Student: The target is a peptidase M41 domain-containing protein from Amycolatopsis, possibly just one domain of it.

Target sequence: MAKYTDEEAATLALAAHEVGHAMVCREYGLKVLGVWIRSDAGQMDHADPDMTNQAQVDGALAVFFGGLEAGAMWAQRNVGMWRGEAMRWSKKCSESDLGHYAKLRRQGSLSQAKHQDMARRVIRGNWGRIDRLAKKLAADGQLSGRHFT

Starting minibinder: MRKESREFLEKLKEIAKKSKTLEEAAEKLREFISKNIEFVAKNFEYIEVPFNGRKIWVRGFEKKTGSSFFKKLR

This is the structural model for those sequences.
Amino acid sequence: MAKYTDEEAATLALAAHEVGHAMVCREYGLKVLGVWIRSDAGQMDHADPDMTNQAQVDGALAVFFGGLEAGAMWAQRNVGMWRGEAMRWSKKCSESDLGHYAKLRRQGSLSQAKHQDMARRVIRGNWGRIDRLAKKLAADGQLSGRHFT
Amino acid sequence: MRKESREFLEKLKEIAKKSKTLEEAAEKLREFISKNIEFVAKNFEYIEVPFNGRKIWVRGFEKKTGSSFFKKLR
Repeated sequence: MAKYTDEEAATLALAAHEVGHAMVCREYGLKVLGVWIRSDAGQMDHADPDMTNQAQVDGALAVFFGGLEAGAMWAQRNVGMWRGEAMRWSKKCSESDLGHYAKLRRQGSLSQAKHQDMARRVIRGNWGRIDRLAKKLAADGQLSGRHFT
Repeated sequence: MRKESREFLEKLKEIAKKSKTLEEAAEKLREFISKNIEFVAKNFEYIEVPFNGRKIWVRGFEKKTGSSFFKKLR
């Protein structure tokens, strides 16, 4: 039996995607300015990294994978997908993130696999919090940066 | 870059210039982008908006797709 309607699932998965970005920002010291969703799109804004701080630069690059990894985790937990299926599914709604990453990747010092692993560790280690905040985001439409300090 | 996209970015820069804080700028940019989300999603992979020697990085324009988007692949 499906836990959510297709519309509810779409909204919660999008919310988890955006909260995932913001949670990676929190981990790497990037100031989250806010997270928003509406019926068909989401957005998370943050201040740029200190370009003289390589850990923040690589953290900002890892943020691009925060949505992908949170969406995949959401699918695993709520739809029962295996990780391979969940990743393929989440990638379909992360193409803008991946395109953006490709253009900025040279500013980092780590491989793409490492940046993605950084994000995955954050998502896995904070899933309870991400799940709760995704539900709040879906209900309220926005979260202030104070949730990610 | 298309003329319309350049003009859109200039509008974002003007909004940020009128703002007193990074938080105010981000909120006003979000409101303006939300009103134009179809255009933004079609024409931009990312947006960086200058503010007081720093930048606001705008992320996550992924649109929710149709209902089949979340059906399991079997």

Tutor: All structures and binding effects here are predictions from modelled interfaces, and none is measured.

Student: Gain, loss or no change from W57→N + R59→W in the binder?

Tutor: A large predicted loss, with no reliable bound structure. Both sit on the binder's second strand, which pairs with a target strand. W57 lies against the target's H46, P49, A60 and L104, while R59 reaches M44, H46, V63 and F64. Asparagine probably covers too little of that surface, and tryptophan may crowd position 59.

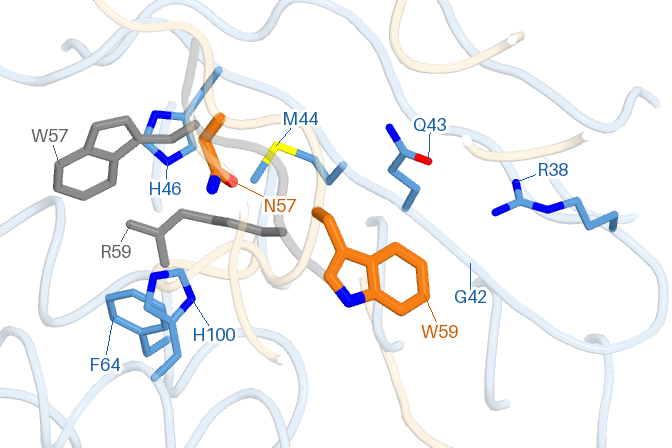
W57→N + R59→W overlaid on the earlier pose near target M44, H46 and F64, with old side chains gray, new ones orange and target residues blue. Each close-up shows one of several predicted models, with close polar atoms joined by dashes; the description keeps to bonds found in a majority of the models.

Student: What does Y46→E + K55→E do to binding?

Tutor: It sharply weakens predicted binding, leaving the placement uncertain. Loop residue Y46 rests on the target's H100, and strand residue K55 lies against its D48. The edits remove an aromatic contact and put negative charge beside an aspartate, either of which could hurt.

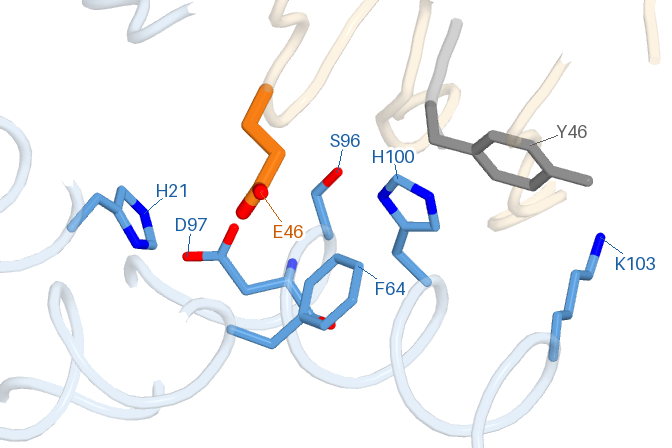
Y46→E overlaid on the earlier pose near target D97, H100 and K103.

Student: Quick question: does E62→K + K63→L make the binder bind the target better?

Tutor: Yes, predicted binding goes up. In the loop after the second strand, E62 sits close to the target's D97, a clash of like charges. K62 instead forms a salt bridge with target D40. L63 packs against target L14 and makes a backbone hydrogen bond to D40, which K63 only grazes. Both changes plausibly help, and this becomes the current lead.

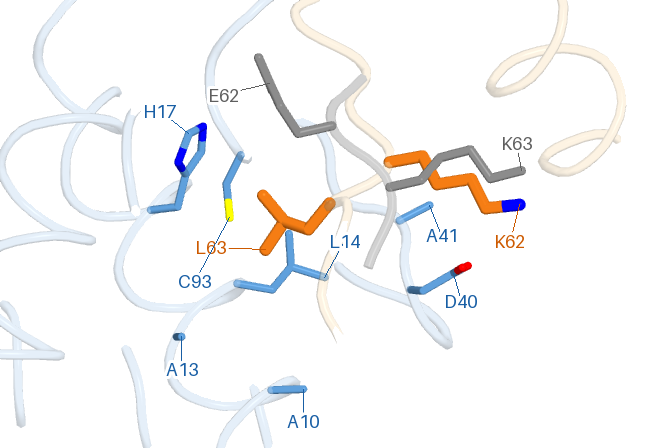
E62→K + K63→L with target L14, D40 and C93.

Student: Gain, loss or no change from I33→P + S34→V?

Tutor: A large predicted loss, without a trustworthy pose. Both are in the binder's second helix, where I33 hardly reaches the target and S34 touches its W36. Proline breaks helical hydrogen bonding and valine is a mediocre helix former, so the helix itself may suffer.

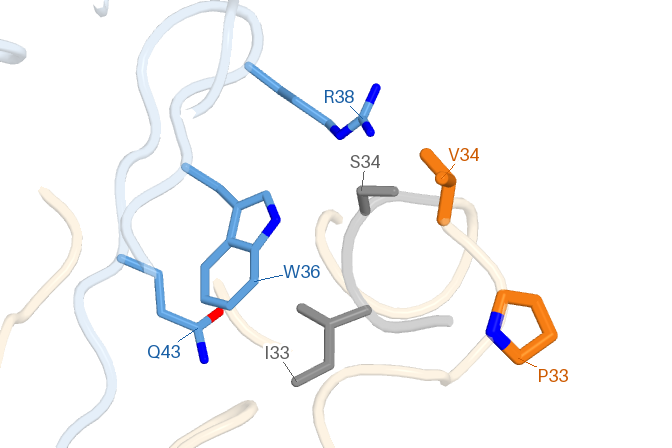
I33→P + S34→V with target W36, R38 and Q43.

Student: What does R54→E + K55→R do to binding?

Tutor: It greatly weakens binding in the prediction, and no clear pose emerges. On the second strand, R54 makes a salt bridge and a hydrogen bond with the target's D48, and K55 pairs with that residue's backbone. Arginine preserves the charge at 55, so repulsion between E54 and D48 is the likelier cause.

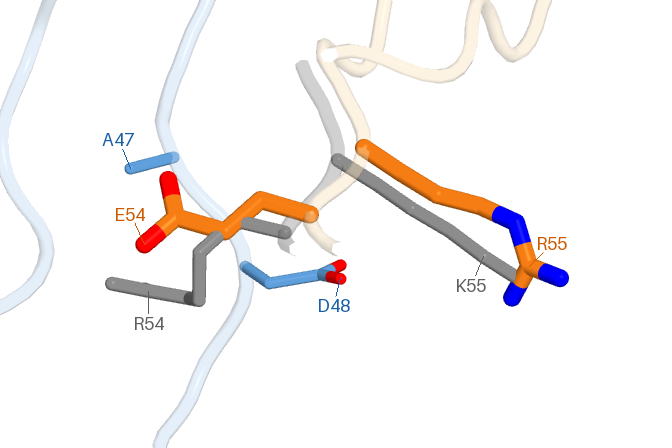
R54→E + K55→R with target A47 and D48.

Student: Does L22→H + R30→P improve binding?

Tutor: No, it is predicted to bind far worse, with no dependable arrangement. In the second helix, L22 packs on the target's L33. R30 hydrogen-bonds to that residue's backbone, lies across target G34 and W36, and pairs with D45. Histidine makes a greasy contact more polar, while proline gives up arginine's reach and may kink the helix.

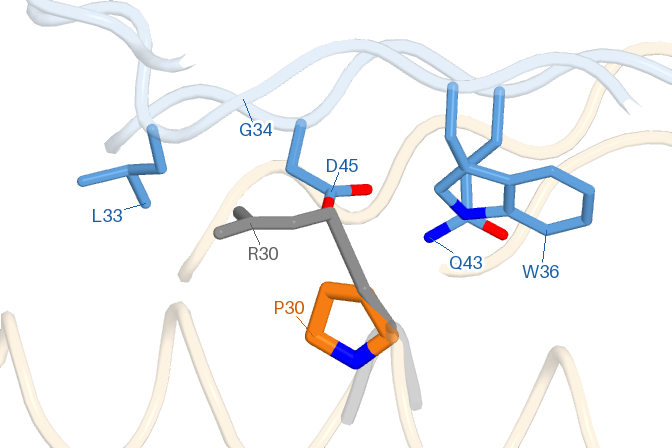
R30→P overlaid on the earlier pose near target L33, W36 and D45.

Student: Gain, loss or no change from V58→Y + G60→Q?

Tutor: A large computed loss, and the binder has no convincing placement. Strand residue V58 contacts the target's Q43 and D45, while G60, just past the strand, skims its G42 and Q43. Both replacements add bulk, and glycine may allow a backbone shape that glutamine resists. This pair can't separate the two effects.

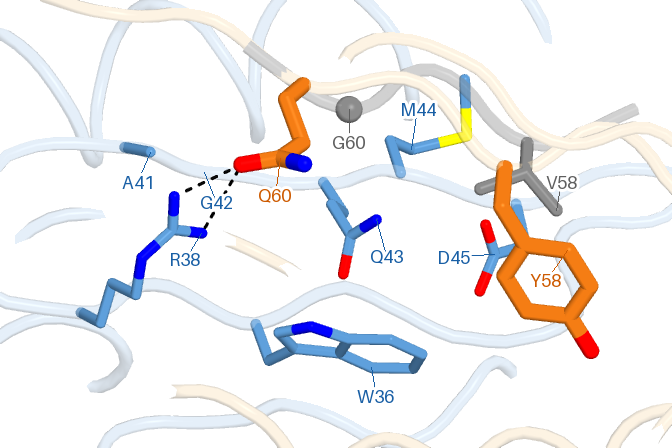
V58→Y + G60→Q with target G42, Q43 and D45.

Student: What does R54→K + L63→K do to binding?

Tutor: It weakens predicted binding. K54 keeps the positive charge but loses the salt bridge and hydrogen bond to target D48, suggesting that arginine's length and broad bonding tip matter. K63 also gives up leucine's contact with target L14 and its backbone bond to D40.

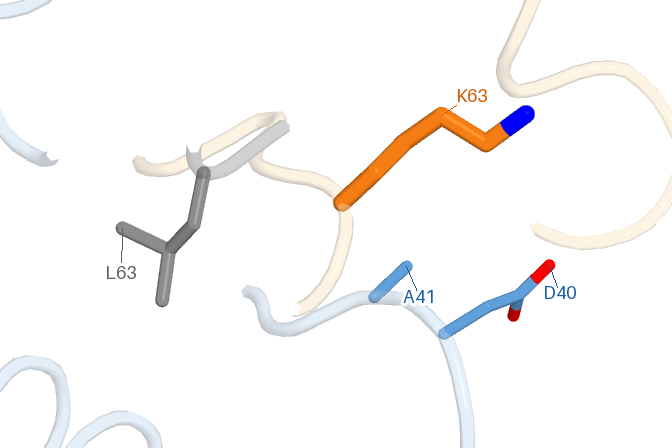
L63→K with target D40 and A41, the old binder overlaid on the new pose.

Student: Quick question: does R54→N + F69→L make it bind better?

Tutor: No, modelled binding is worse. Short, neutral N54 only brushes target D48. In the binder's third helix, L69 still touches target W89 but trades M81 for V79. Every replacement of R54 so far accompanies a loss, which points to that arginine, though it never changes alone.

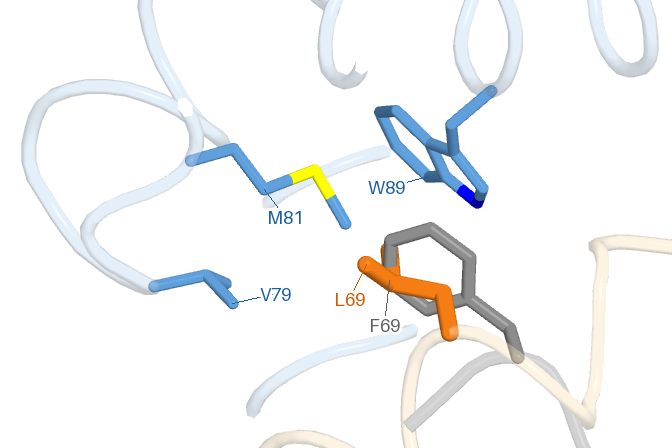
F69→L with target V79, M81 and W89.

Student: Gain, loss or no change from L22→I + F70→L?

Tutor: Essentially no predicted change. I22 packs on target L33 just as leucine does. In the third helix, F70 touches the target's D6, A9 and A10, whereas L70 keeps only A9. Both sites seem to tolerate these hydrophobic swaps, but the current lead stays.

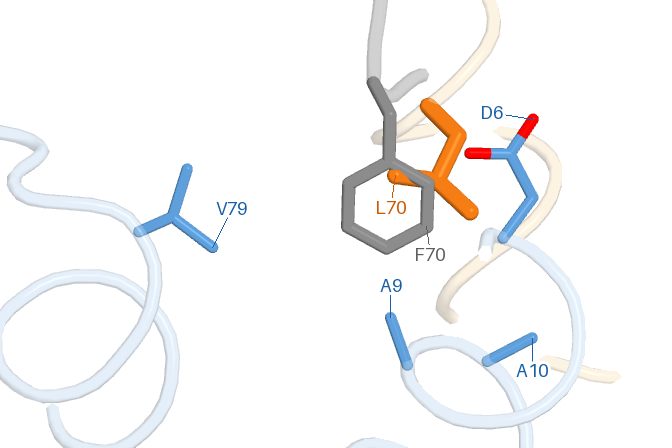
F70→L with target D6, A9 and A10.

Student: What does R30→K + F70→L do to binding?

Tutor: It weakens predicted binding severely, leaving the pose unresolved. Since F70→L is tolerated in the previous step, suspicion falls on K30. Lysine retains the charge, but probably can't bond to the target's L33 backbone, cover W36 and reach D45 all at once.

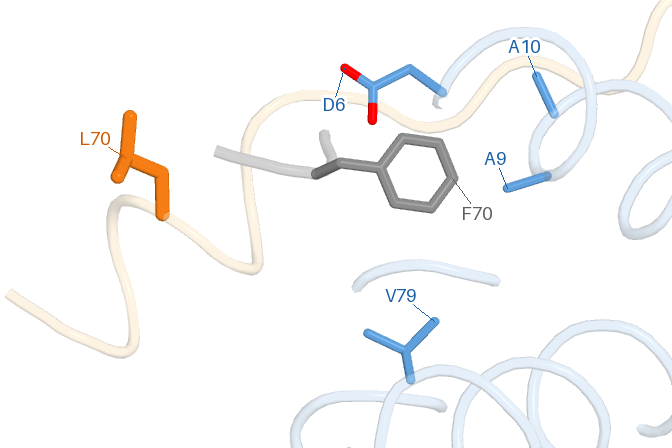
F70→L overlaid on the earlier pose near target D6, A9 and A10.

Student: Does V58→F + F61→Y make it bind better?

Tutor: Yes, computed binding rises. F58 lies against target Q43 and D45, as valine does, but offers a broader surface. Loop residue Y61 keeps the backbone hydrogen bond to target G42 and adds contact with Q43. Either may contribute, and both enter the current lead. Since a ring fits at 58, the earlier V58→Y + G60→Q loss more likely reflects the glutamine or tyrosine's hydroxyl.

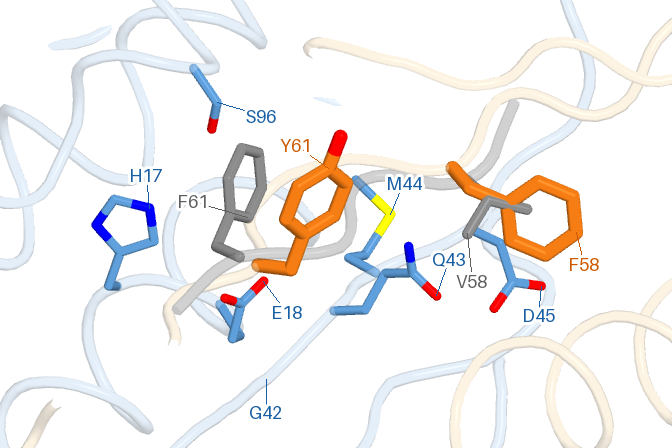
V58→F + F61→Y with target G42, Q43 and D45.

Student: Gain, loss or no change from E23→S + I56→R?

Tutor: A large predicted loss, with no credible docking. E23, in the second helix, forms a salt bridge with target K31, and strand residue I56 packs on target L33. Serine can't supply that charge, and arginine brings charge into a hydrophobic cluster, so both are suspect.

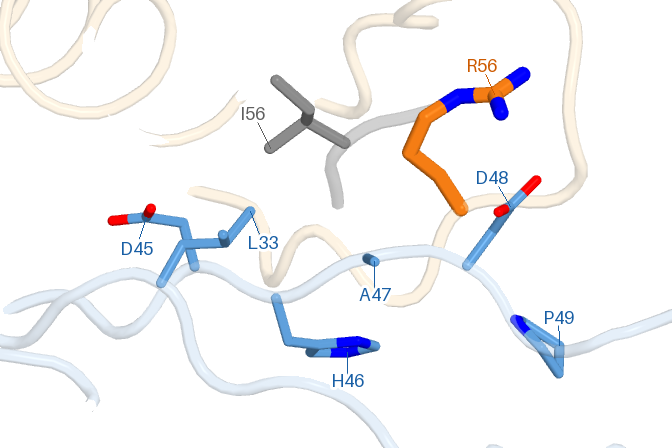
I56→R overlaid on the earlier pose near target L33, D45 and A47.

Student: What does R30→Y + T65→V do to binding?

Tutor: Predicted binding falls steeply, and the bound geometry is uncertain. Loop residue T65 scarcely meets target A10, so there is little direct contact to lose. Tyrosine at 30 might lie against target W36, but it can't form the salt bridge with D45. That again suggests a need for arginine.

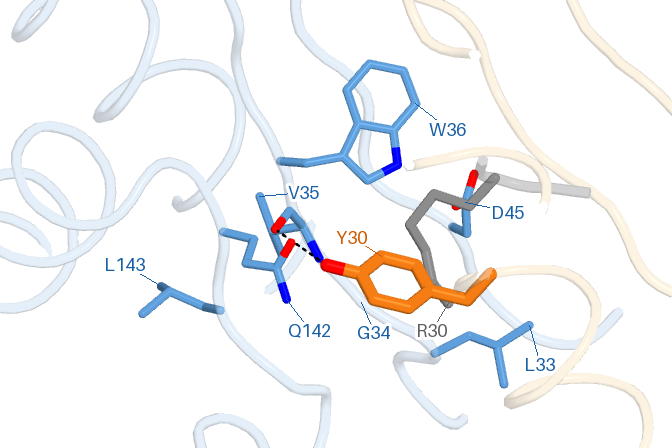
R30→Y with target L33, W36 and D45.

Student: Quick question: does R59→I + L63→K improve binding?

Tutor: Yes, predicted binding goes up, and this becomes the current lead. I59 gives up arginine's hydrogen bonds to target H46 and A60, but keeps the backbone pairing with M44 and packs against H21, M44 and F64. A compact hydrophobe plausibly suits that largely nonpolar patch. L63 hardly touches target D40 by this stage, while K63 now forms a salt bridge with it. The credit may be shared, and the earlier loss involving L63→K may owe more to R54→K.

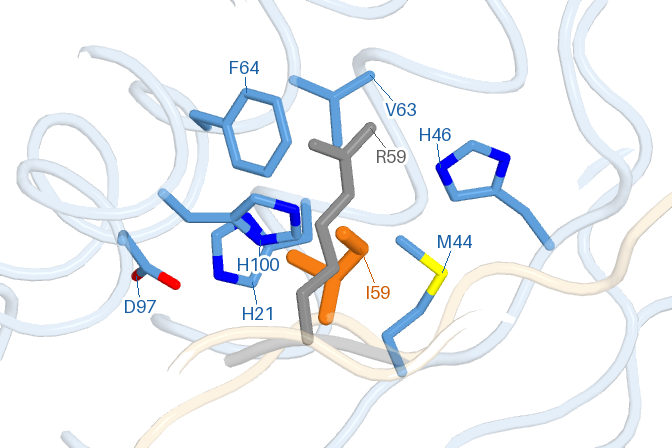
R59→I with target H21, M44, H46 and F64.

Student: Gain, loss or no change from E45→I + I59→S?

Tutor: A large predicted loss. Loop residue E45 has a salt bridge with target K103, whereas I45 merely touches G99. S59 loses the packing on target H21, M44 and F64 and the backbone pairing with M44, making a hydrogen bond to Q43 instead. Serine is probably too small and polar there. The bridge from binder E38 to target R38 also disappears.

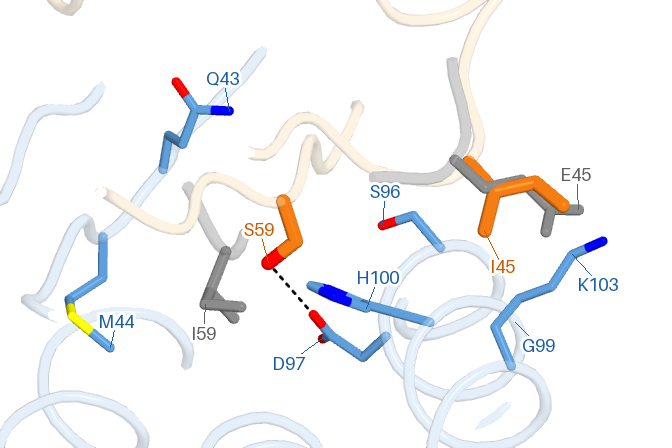
E45→I + I59→S with target Q43, M44, G99 and K103.

Student: What does L22→F + W57→S do to binding?

Tutor: It weakens predicted binding greatly, with no reliable pose. Phenylalanine may crowd the contact with target L33. Serine removes the broad ring that spans target H46, D48, P49, A60 and L104. This echoes the step with W57→N, though neither isolates the tryptophan.

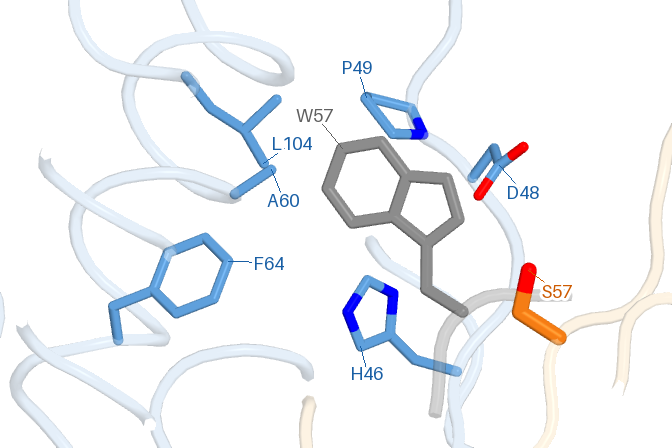
W57→S with target H46, P49, A60 and L104.

Student: Which design is best overall?

Tutor: The one from the R59→I + L63→K step. It is predicted to bind far better than the start, with a confidently modelled interface. It carries V58→F + R59→I + F61→Y + E62→K, with position 63 back to its original lysine.

Final sequence: MRKESREFLEKLKEIAKKSKTLEEAAEKLREFISKNIEFVAKNFEYIEVPFNGRKIWFIGYKKKTGSSFFKKLR

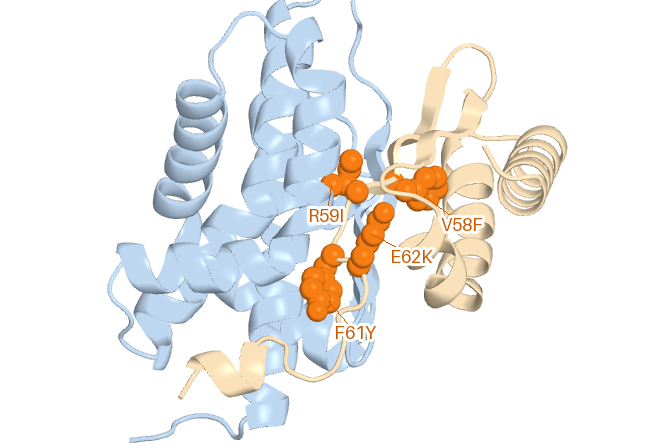
The whole final complex, with the target pale blue, the binder pale orange and side chains that differ from the start as orange spheres.

Student: So what does this target want from a binder?

Tutor: The predictions favor a strand whose backbone pairs with the target's M44, H46 and D48, with the following loop bonding to G42. On the binder, that means tryptophan at 57, a medium hydrophobe such as isoleucine at 59, and aromatics at 58 and 61. Aliphatic side chains at binder 22 and 56 cover target L33. Binder Y46 rests on target H100, and hydrophobic residues at binder 69, 70 and 73 meet the surface around target A9, A10 and W89.

Around that core, they favor matched charges: binder R30 with target D45, R54 with D48, K63 with D40, E23 with K31 and E45 with K103. Arginine seems specifically preferred at 30 and 54, where even lysine accompanies losses.

They disfavor acidic residues near target D48 or D97, small polar residues at binder 57 or 59, charge at 56, proline in the second helix and possibly added bulk at 60. Because the edits all come in pairs, each single-position preference remains an inference.